# Reading the interface between a minibinder and a toluene tolerance protein

The target was the toluene tolerance protein from Rhodospirillales.

Target sequence: MIRLTRRALLPSLTAAALVAFKPVRAQPDGDLGQPLTKLYAGLEAAMRAGSTTSFAERFKALAPAVDGAFDLPTVLKVSVGLRWDSMNPADQARLIEAFRRFTIATYVANFDKYDGERFQVLPGARDLGADRVVQTEIVSATGDRIRLDYVMRDDAGVWKAVDVLLDGSISRVAVQRSDFRKILARGDADALIDSLRRKIVDLSNGALKS

Starting binder sequence: ILWVYLHFFGMKASDLPSDKISLKSLFKLRRKFPVTREEYLKMSPEERKQLRAEIKKFVEEEYEKEKQ

Backbone model:
């Protein structure tokens, strides 16, 4: 056996422990779905808090769950497309932060009331090249369903979403790229940053000042 | 989520007043307009235009309710 996989070896002096481990290691579904479980717990908490908690407080509380669930720089880069590489690093950093704030604010604004919804991360992820697709559903109290599939990518042992597929097929990134391309056709990084900042003010009714 | 769903019907994010529409309103939208992609693609251009106009009106009404 000449080729070693990165996940195979235990570095310890405890050889007997290696035998006792059983081969249960390698990327269990729990590591893959846990960021989404945490995202959905954060969303439900924000929904339950909505009537008694300010927008800014809900934003702060939700931010770690969104940051943990999504590789937002990668989502943004793919959403911008070919224009990304022509932006200087300072503009890229500003746009990443504006996009992060926009993403969190959108979740807070749209998940603002709890009406008995259930959030379900389904088992049995499928492969998509080097990525894995995790299926989820949001189920209303009356049994209506929204299917959201998350395209999960491993970066240095951390799984995060790089896309969301509505009803298993409609890519958020593809749709977002179409919208961003329209803005960038008439302007530059500042035009897109300013657009996202105005949306943040609108989503928060002015509670977040860009 | 909402405008991603509405892109399915040939609408653009710029056709909407805001990205602000609640999860509850998205469920209402899907109930009121239970048209699948397959059904939509079978519609005439005139039927698609009418459906988009009705969806746009619904979204605008929900936005005004939630803007308070």
């Amino acid at each position: 056996m000449i080729r070693l996989t990165r996940r195979a070896l235990l570095p310890s002096l405890t050889a007997a422990a290696l035998v006792a481990f059983k081969p249960v290691r390698a990327q269990p579904d729990g590591d893959l779905g846990q960021p989404l479980t945490k995202l959905y717990a954060g969303l439900e908490a924000a929904m339950r808090a909505g009537s008694t908690t300010s927008f800014a407080e809900r934003f702060k509380a939700l931010a770690p769950a969104v940051d943990g669930a999504f590789d937002l720089p990668t989502v943004l880069k793919v959403s911008v497309g070919l224009r990304w590489d022509s932006m200087n690093p300072a503009d890229q950093a500003r746009l990443i932060e504006a996009f992060r704030r926009f993403t969190i604010a959108t979740y807070v604004a749209n998940f603002d009331k709890y009406d008995g919804e259930r959030f379900q991360v389904l088992p049995g992820a499928r492969d998509l090249g080097a990525d894995r697709v995790v299926q989820t559903e949001i189920v209303s109290a009356t049994g209506d369903r929204i299917r959201l599939d998350y395209v999960m990518r491993d970066d240095a042992g951390v799984w995060k979403a790089v896309d969301v597929l509505l009803d298993g097929s409609i890519s958020r990134v593809a749709v977002q790229r179409s919208d961003f391309r329209k803005i960038l056709a008439r302007g530059d990084a500042d035009a897109l940053i300013d657009s996202l900042r105005r949306k943040i003010v609108d989503l928060s009714n002015g509670a977040l000042k860009s | 989520i909402l405008w991603v769903y509405l892109h399915f019907f040939g609408m653009k994010a710029s056709d909407l007043p805001s990205d602000k529409i609640s999860l509850k309103s998205l469920f209402k939208l899907r109930r009121k307009f239970p048209v699948t992609r397959e059904e939509y693609l079978k519609m005439s251009p005139e039927e698609r235009k009418q459906l988009r106009a009705e969806i746009k009106k619904f979204v605008e009404e929900e936005y005004e309710k939630e803007k308070q």

All structures and binding outcomes here were computed predictions for each variant, not measurements.

## The binder's early loop and its two outer helices

The first step made the change A13->G in a binder loop, where alanine only grazed the target's D179. Predicted binding was unchanged, and the starting design remained the current lead. Glycine made the same marginal contact, which suggested that the methyl group had contributed little.

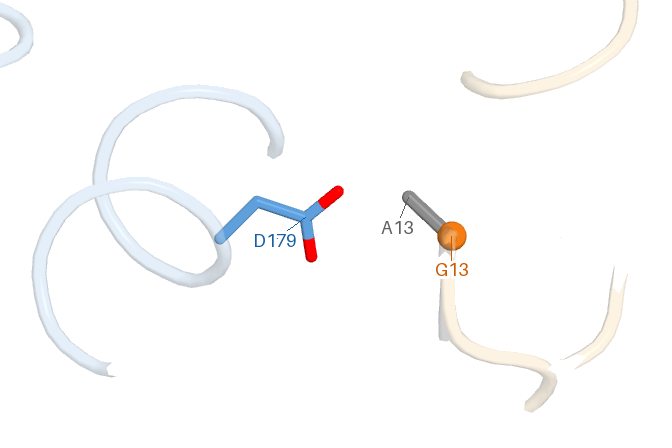
A13->G beside target D179, with the old side chain in gray, the new one in orange and the target in blue. The close-ups each come from a single predicted structure, whose polar contacts are dashed; some don't hold up in repeat predictions, and the text doesn't count them.

The next step paired K20->L in the loop with Y63->R in helix 4. K20 had rested against target L203 and hydrogen-bonded to N205, while Y63 had hydrogen-bonded to target D202. The variant ranked worse and was dropped. L20 lay against target D202 and L203, and R63 formed a salt bridge with D202. However, the N205 bond was gone, as were the hydrogen bonds from binder S18 to target D202 and from the binder's I21 backbone to target N110. Binder W3 also left target D179. The new charge pair probably could not repay these losses, though neither change could be blamed alone.

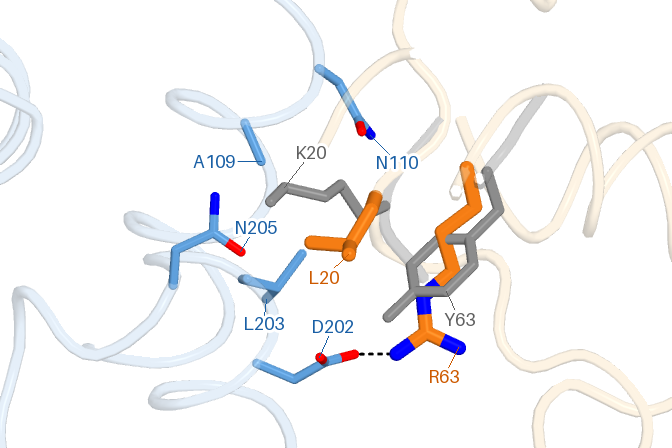
K20->L and Y63->R with target A109, N110, D202, L203 and N205.

Further along helix 4, K67->R replaced a lysine that had no lasting contact with the target. The variant ranked about level with the current lead and was not kept. Arginine made no lasting contact either, so this simply exchanged one positive side chain for another outside the interface.

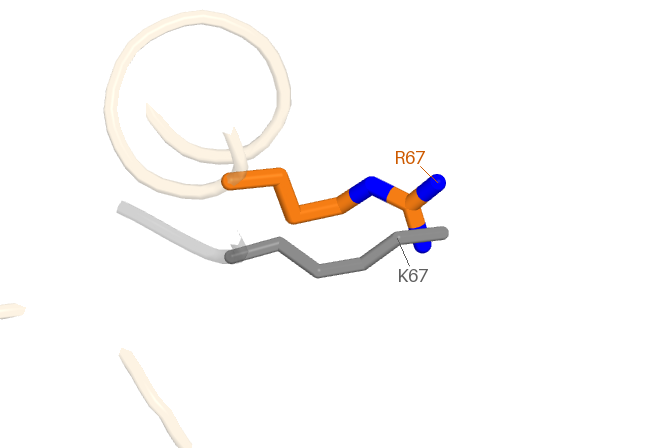
K67->R, with no target residue near enough to draw.

W3->M in helix 1 was then combined with Y63->N. The tryptophan had lain across target V175, Q176 and D179, and the tyrosine had bonded to target D202. Predicted binding was essentially unchanged, and the current lead stayed. Neither new residue held a steady contact, and binder K20 lost its bond to target N205. Both aromatic side chains therefore seemed dispensable, although opposing effects of the two changes could have cancelled.

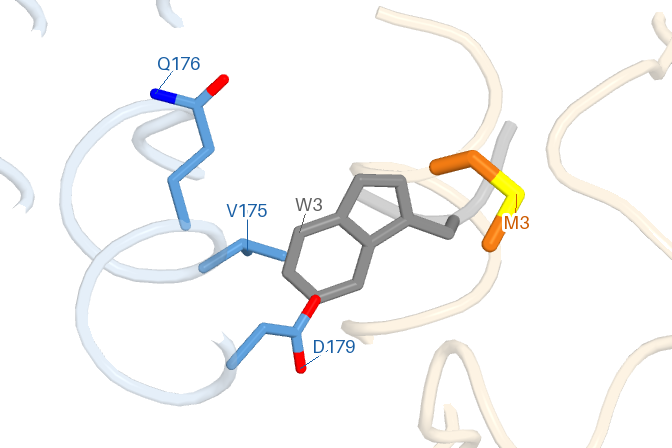
W3->M with target V175, Q176 and D179.

## Charged and polar side chains along the helices

In binder helix 2, R31->K altered an arginine that formed a salt bridge with D144 on a target strand. The modelled interaction was about as strong as before, and the change was not adopted. Lysine preserved the bridge, while binder W3 slipped off target V175. Either long, positive side chain apparently could serve the aspartate.

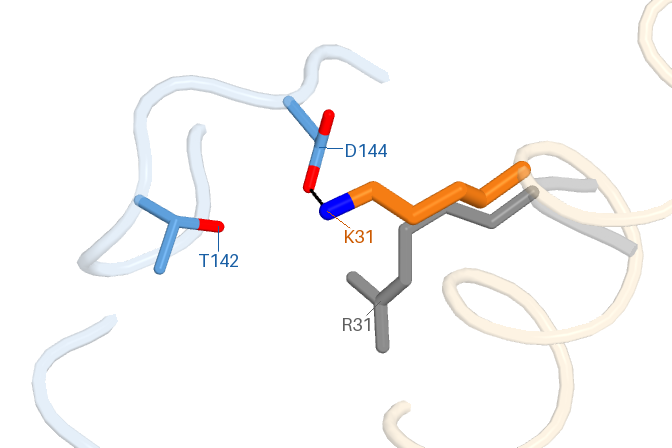
R31->K with target T142 and D144.

The following step joined S14->K to R31->Y. S14 sat in the loop without a regular target partner, whereas R31 supplied the bridge to target D144. Predicted binding was greatly reduced, and the pair was discarded. The binder could no longer be placed reliably, so there were no new contacts to read. Tyrosine lacks the charge needed for the bridge, making it the likelier cause, but an effect of K14 could not be excluded.

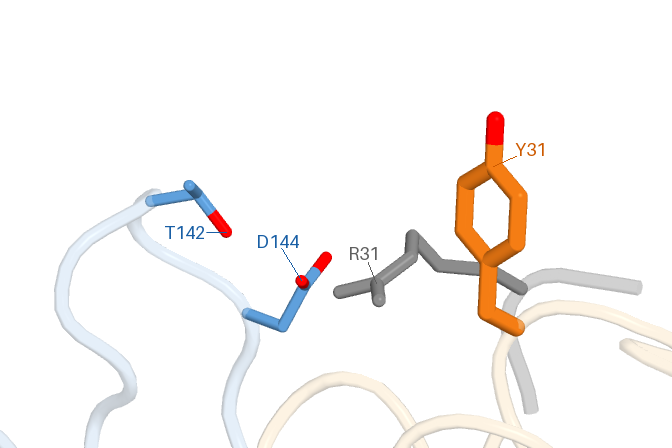
R31->Y laid onto the earlier design's pose, with target T142 and D144.

K67->A returned to the helix 4 lysine that had no steady target partner. The variant ranked about the same, leaving the current lead in place. Alanine also stayed clear of the target, and binder W3 lost its contact with target D179. Together with the arginine variant, this implied that neither charge nor length mattered much at position 67.

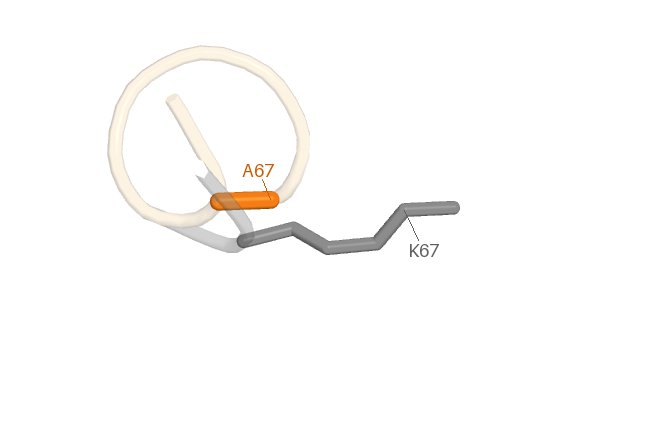
K67->A, with no target residue close enough to be shown.

In helix 1, H7->Y replaced a histidine that leaned on target V175. The change was expected to leave affinity much as it was, and was not carried forward. Tyrosine leaned on the same valine, so either ring seemed able to cover this small nonpolar spot.

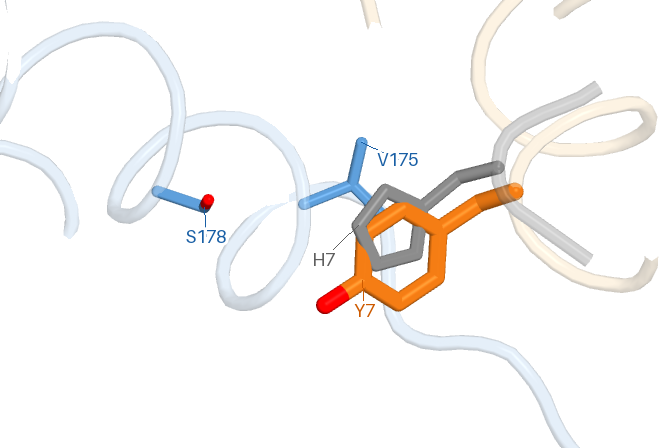
H7->Y with target V175 and S178.

## Helix 2 and the loop leading into it

A13->T came together with F27->V. A13 had only brushed target D179, but F27 in helix 2 had spread over target I138, S140, D144, R145 and I146. The modelled interaction got weaker, and the current lead was retained. T13 gained packing and a hydrogen bond with target D179, while V27 reached only target D144. Binder W3, V4 and R30 also lost their packing against target D179, V175 and I146, respectively. A short, branched valine probably could not cover the strands as the broad ring had, though the threonine's share was not tested separately.

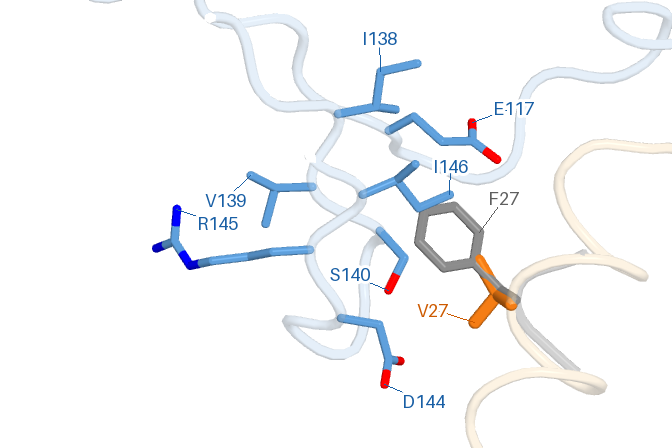
F27->V with target E117, I138, V139, S140, D144, R145 and I146.

S22->L changed the loop residue just before helix 2, a serine in faint contact with target N110 and D112. This variant ranked far worse and was rejected. It gave no trustworthy bound arrangement, and the serine's sparse contacts did not explain so large an effect. Serine often caps the start of a helix, so leucine may have disturbed the local backbone, or it may have been too bulky for the space.

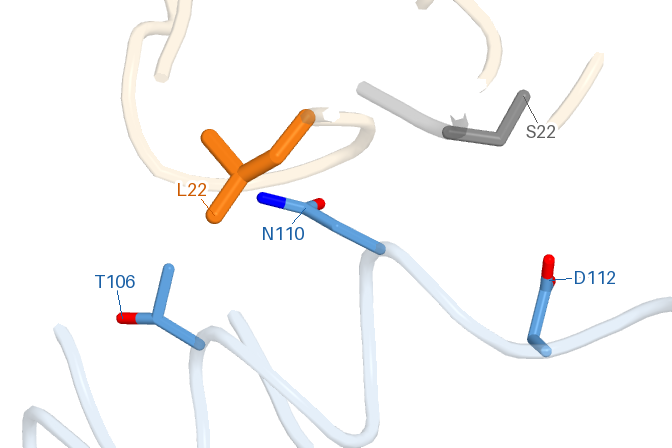
S22->L laid onto the earlier design's pose, with target T106, N110 and D112.

On either side of that serine, K20->Y was paired with L23->K. K20 had contacted target L203 and N205. L23 had nestled against target F111 and E117, its backbone hydrogen-bonded to that of N110. The pair was expected to reduce affinity sharply and was not kept. No dependable complex emerged. Putting a charge where leucine had met an aromatic ring was plausibly costly, but the tyrosine at position 20 may also have contributed.

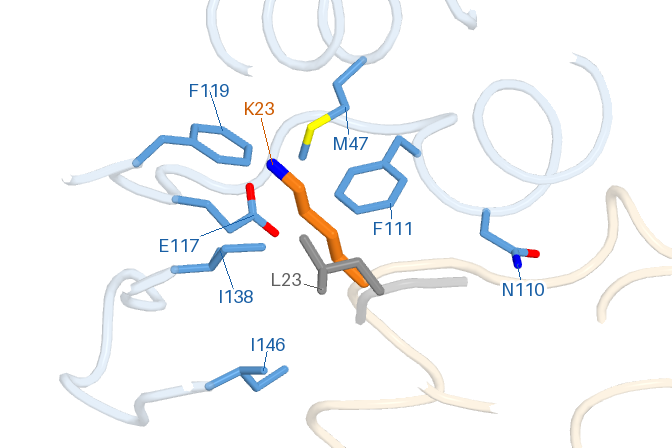
L23->K laid onto the earlier design's pose, with target M47, N110, F111, E117, F119, I138 and I146.

## The target-facing sides of helices 1 and 2

The next step combined I1->M at the binder's N-terminus with L26->F in helix 2. I1 had scarcely reached target L148 and L166, and L26 had rested on target I146. Predicted binding was improved, and this variant became the current lead. M1 now packed against target L148 and F26 against I146, while binder R30 lost its packing on that isoleucine. A longer, flexible chain and a larger ring may have fitted this nonpolar patch more closely, but their contributions could not be separated.

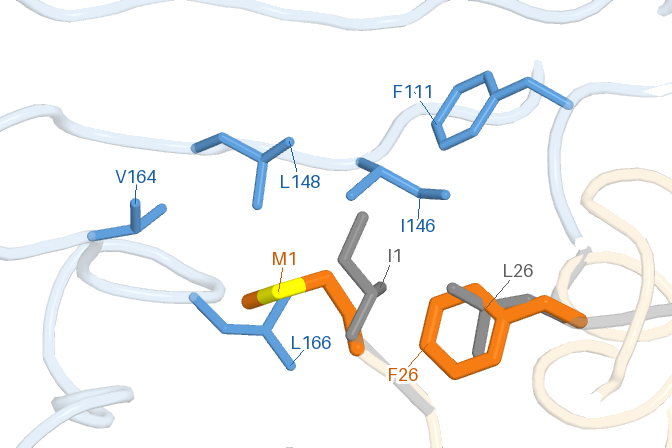
I1->M and L26->F with target F111, I146, L148, V164 and L166.

On that background, W3->L replaced a tryptophan that touched target V175 and D179. The modelled interaction got stronger, and the change joined M1 and F26 in the current lead. L3 kept the V175 contact and gave up D179, while binder M1 gained a contact with target I146. Leucine may have suited the valine while letting the N-terminus settle closer. Simply shedding bulk seemed an incomplete explanation, since methionine had held no contact here and brought no gain, albeit alongside Y63->N and in an earlier background.

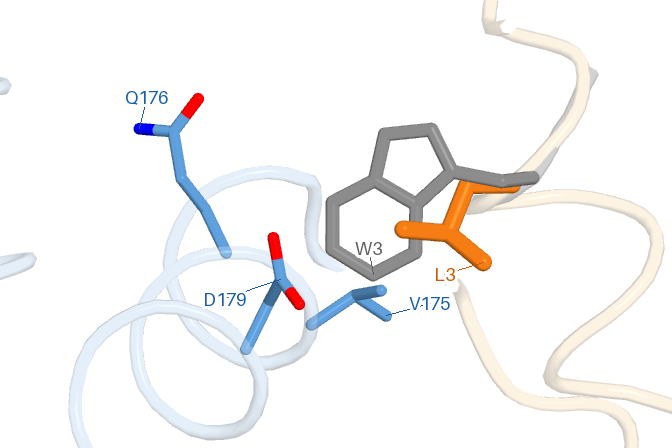
W3->L with target V175, Q176 and D179.

I21->M was then tried with L23->F. Both original residues had hydrogen-bonded to target N110 through their backbones, and L23 had also lain against target F111 and E117. Predicted binding was reduced, so neither change was retained. M21 preserved its backbone bond. F23 touched target F111, I138 and I146 but lost the N110 bond and the E117 contact, and binder F27 lost target I138 and R145. The larger ring probably competed with F27 for space, although the step did not isolate it.

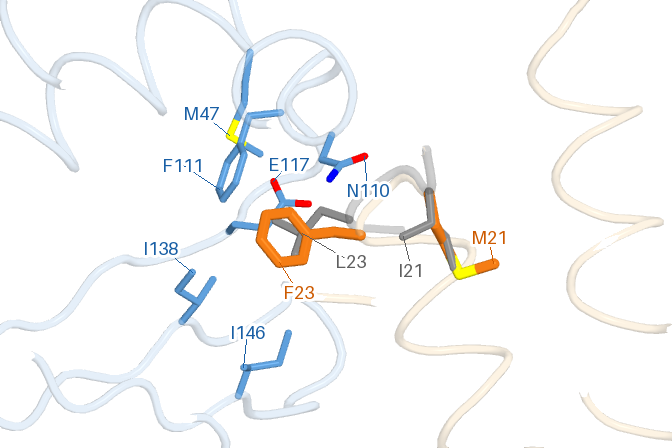
L23->F and I21->M with target M47, N110, F111, E117, I138 and I146.

Another step coupled I21->T with R31->Y. In the current lead, the I21 backbone bonded to target N110, and R31 both hydrogen-bonded to target T142 and bridged to D144. The variant ranked far worse and was set aside. Its placement on the target was too uncertain to assign contacts. Both variants carrying Y31 had thus fallen steeply, which pointed to the lost charge pair or the ring's bulk, though each had included a second change.

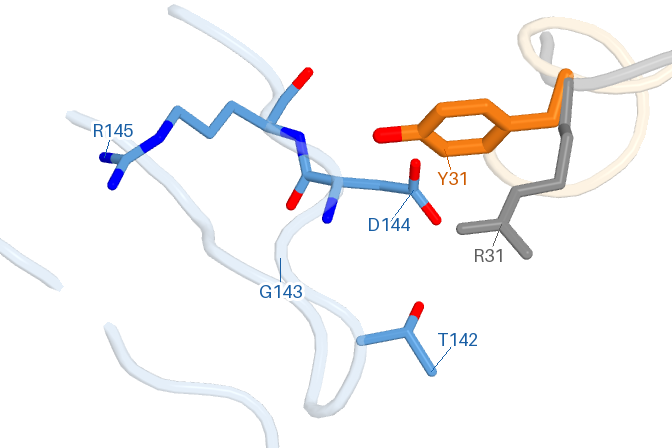
R31->Y laid onto the earlier design's pose, with target T142, G143, D144 and R145.

## The whole interface

The best design carried I1->M, W3->L and L26->F. It ranked far better than the start, and its interface was predicted with confidence.

Final binder sequence: MLLVYLHFFGMKASDLPSDKISLKSFFKLRRKFPVTREEYLKMSPEERKQLRAEIKKFVEEEYEKEKQ

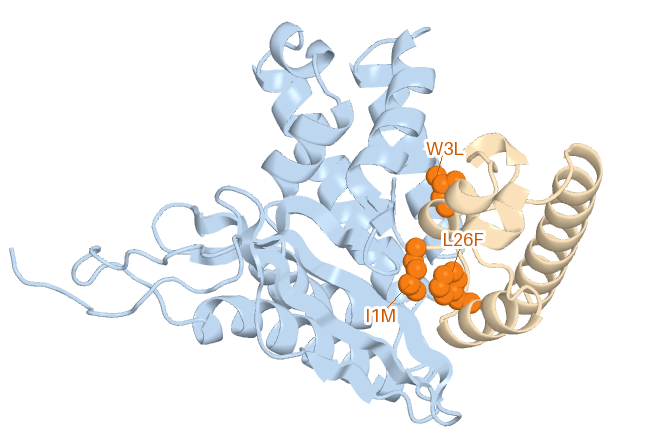
The final complex, with the target in pale blue, the binder in pale orange and the side chains that differ from the start as orange spheres.

The predictions favored well-fitted nonpolar side chains: binder M1 and F26 together at target I146, and L3 at target V175. Nearby, binder V4, Y5 and F8 covered the patch around target L166 and I170, although they were never varied. In helix 2, the preferred arrangement had a medium-sized leucine at 23 against target F111, a broad ring at 27 across the target's strands, and arginine or lysine at 31 opposite target D144.

In the loop, the favored designs kept the small S22, the flanking backbone bonds to target N110, and the polar links from binder S18, D19 and K20 to target D202, K199 and N205. Binder positions 7, 13 and 67 tolerated the single changes tried. The predictions argued against leucine at 22 and, less directly because the changes came in pairs, against leucine or tyrosine at 20, lysine or phenylalanine at 23, valine at 27 and tyrosine at 31.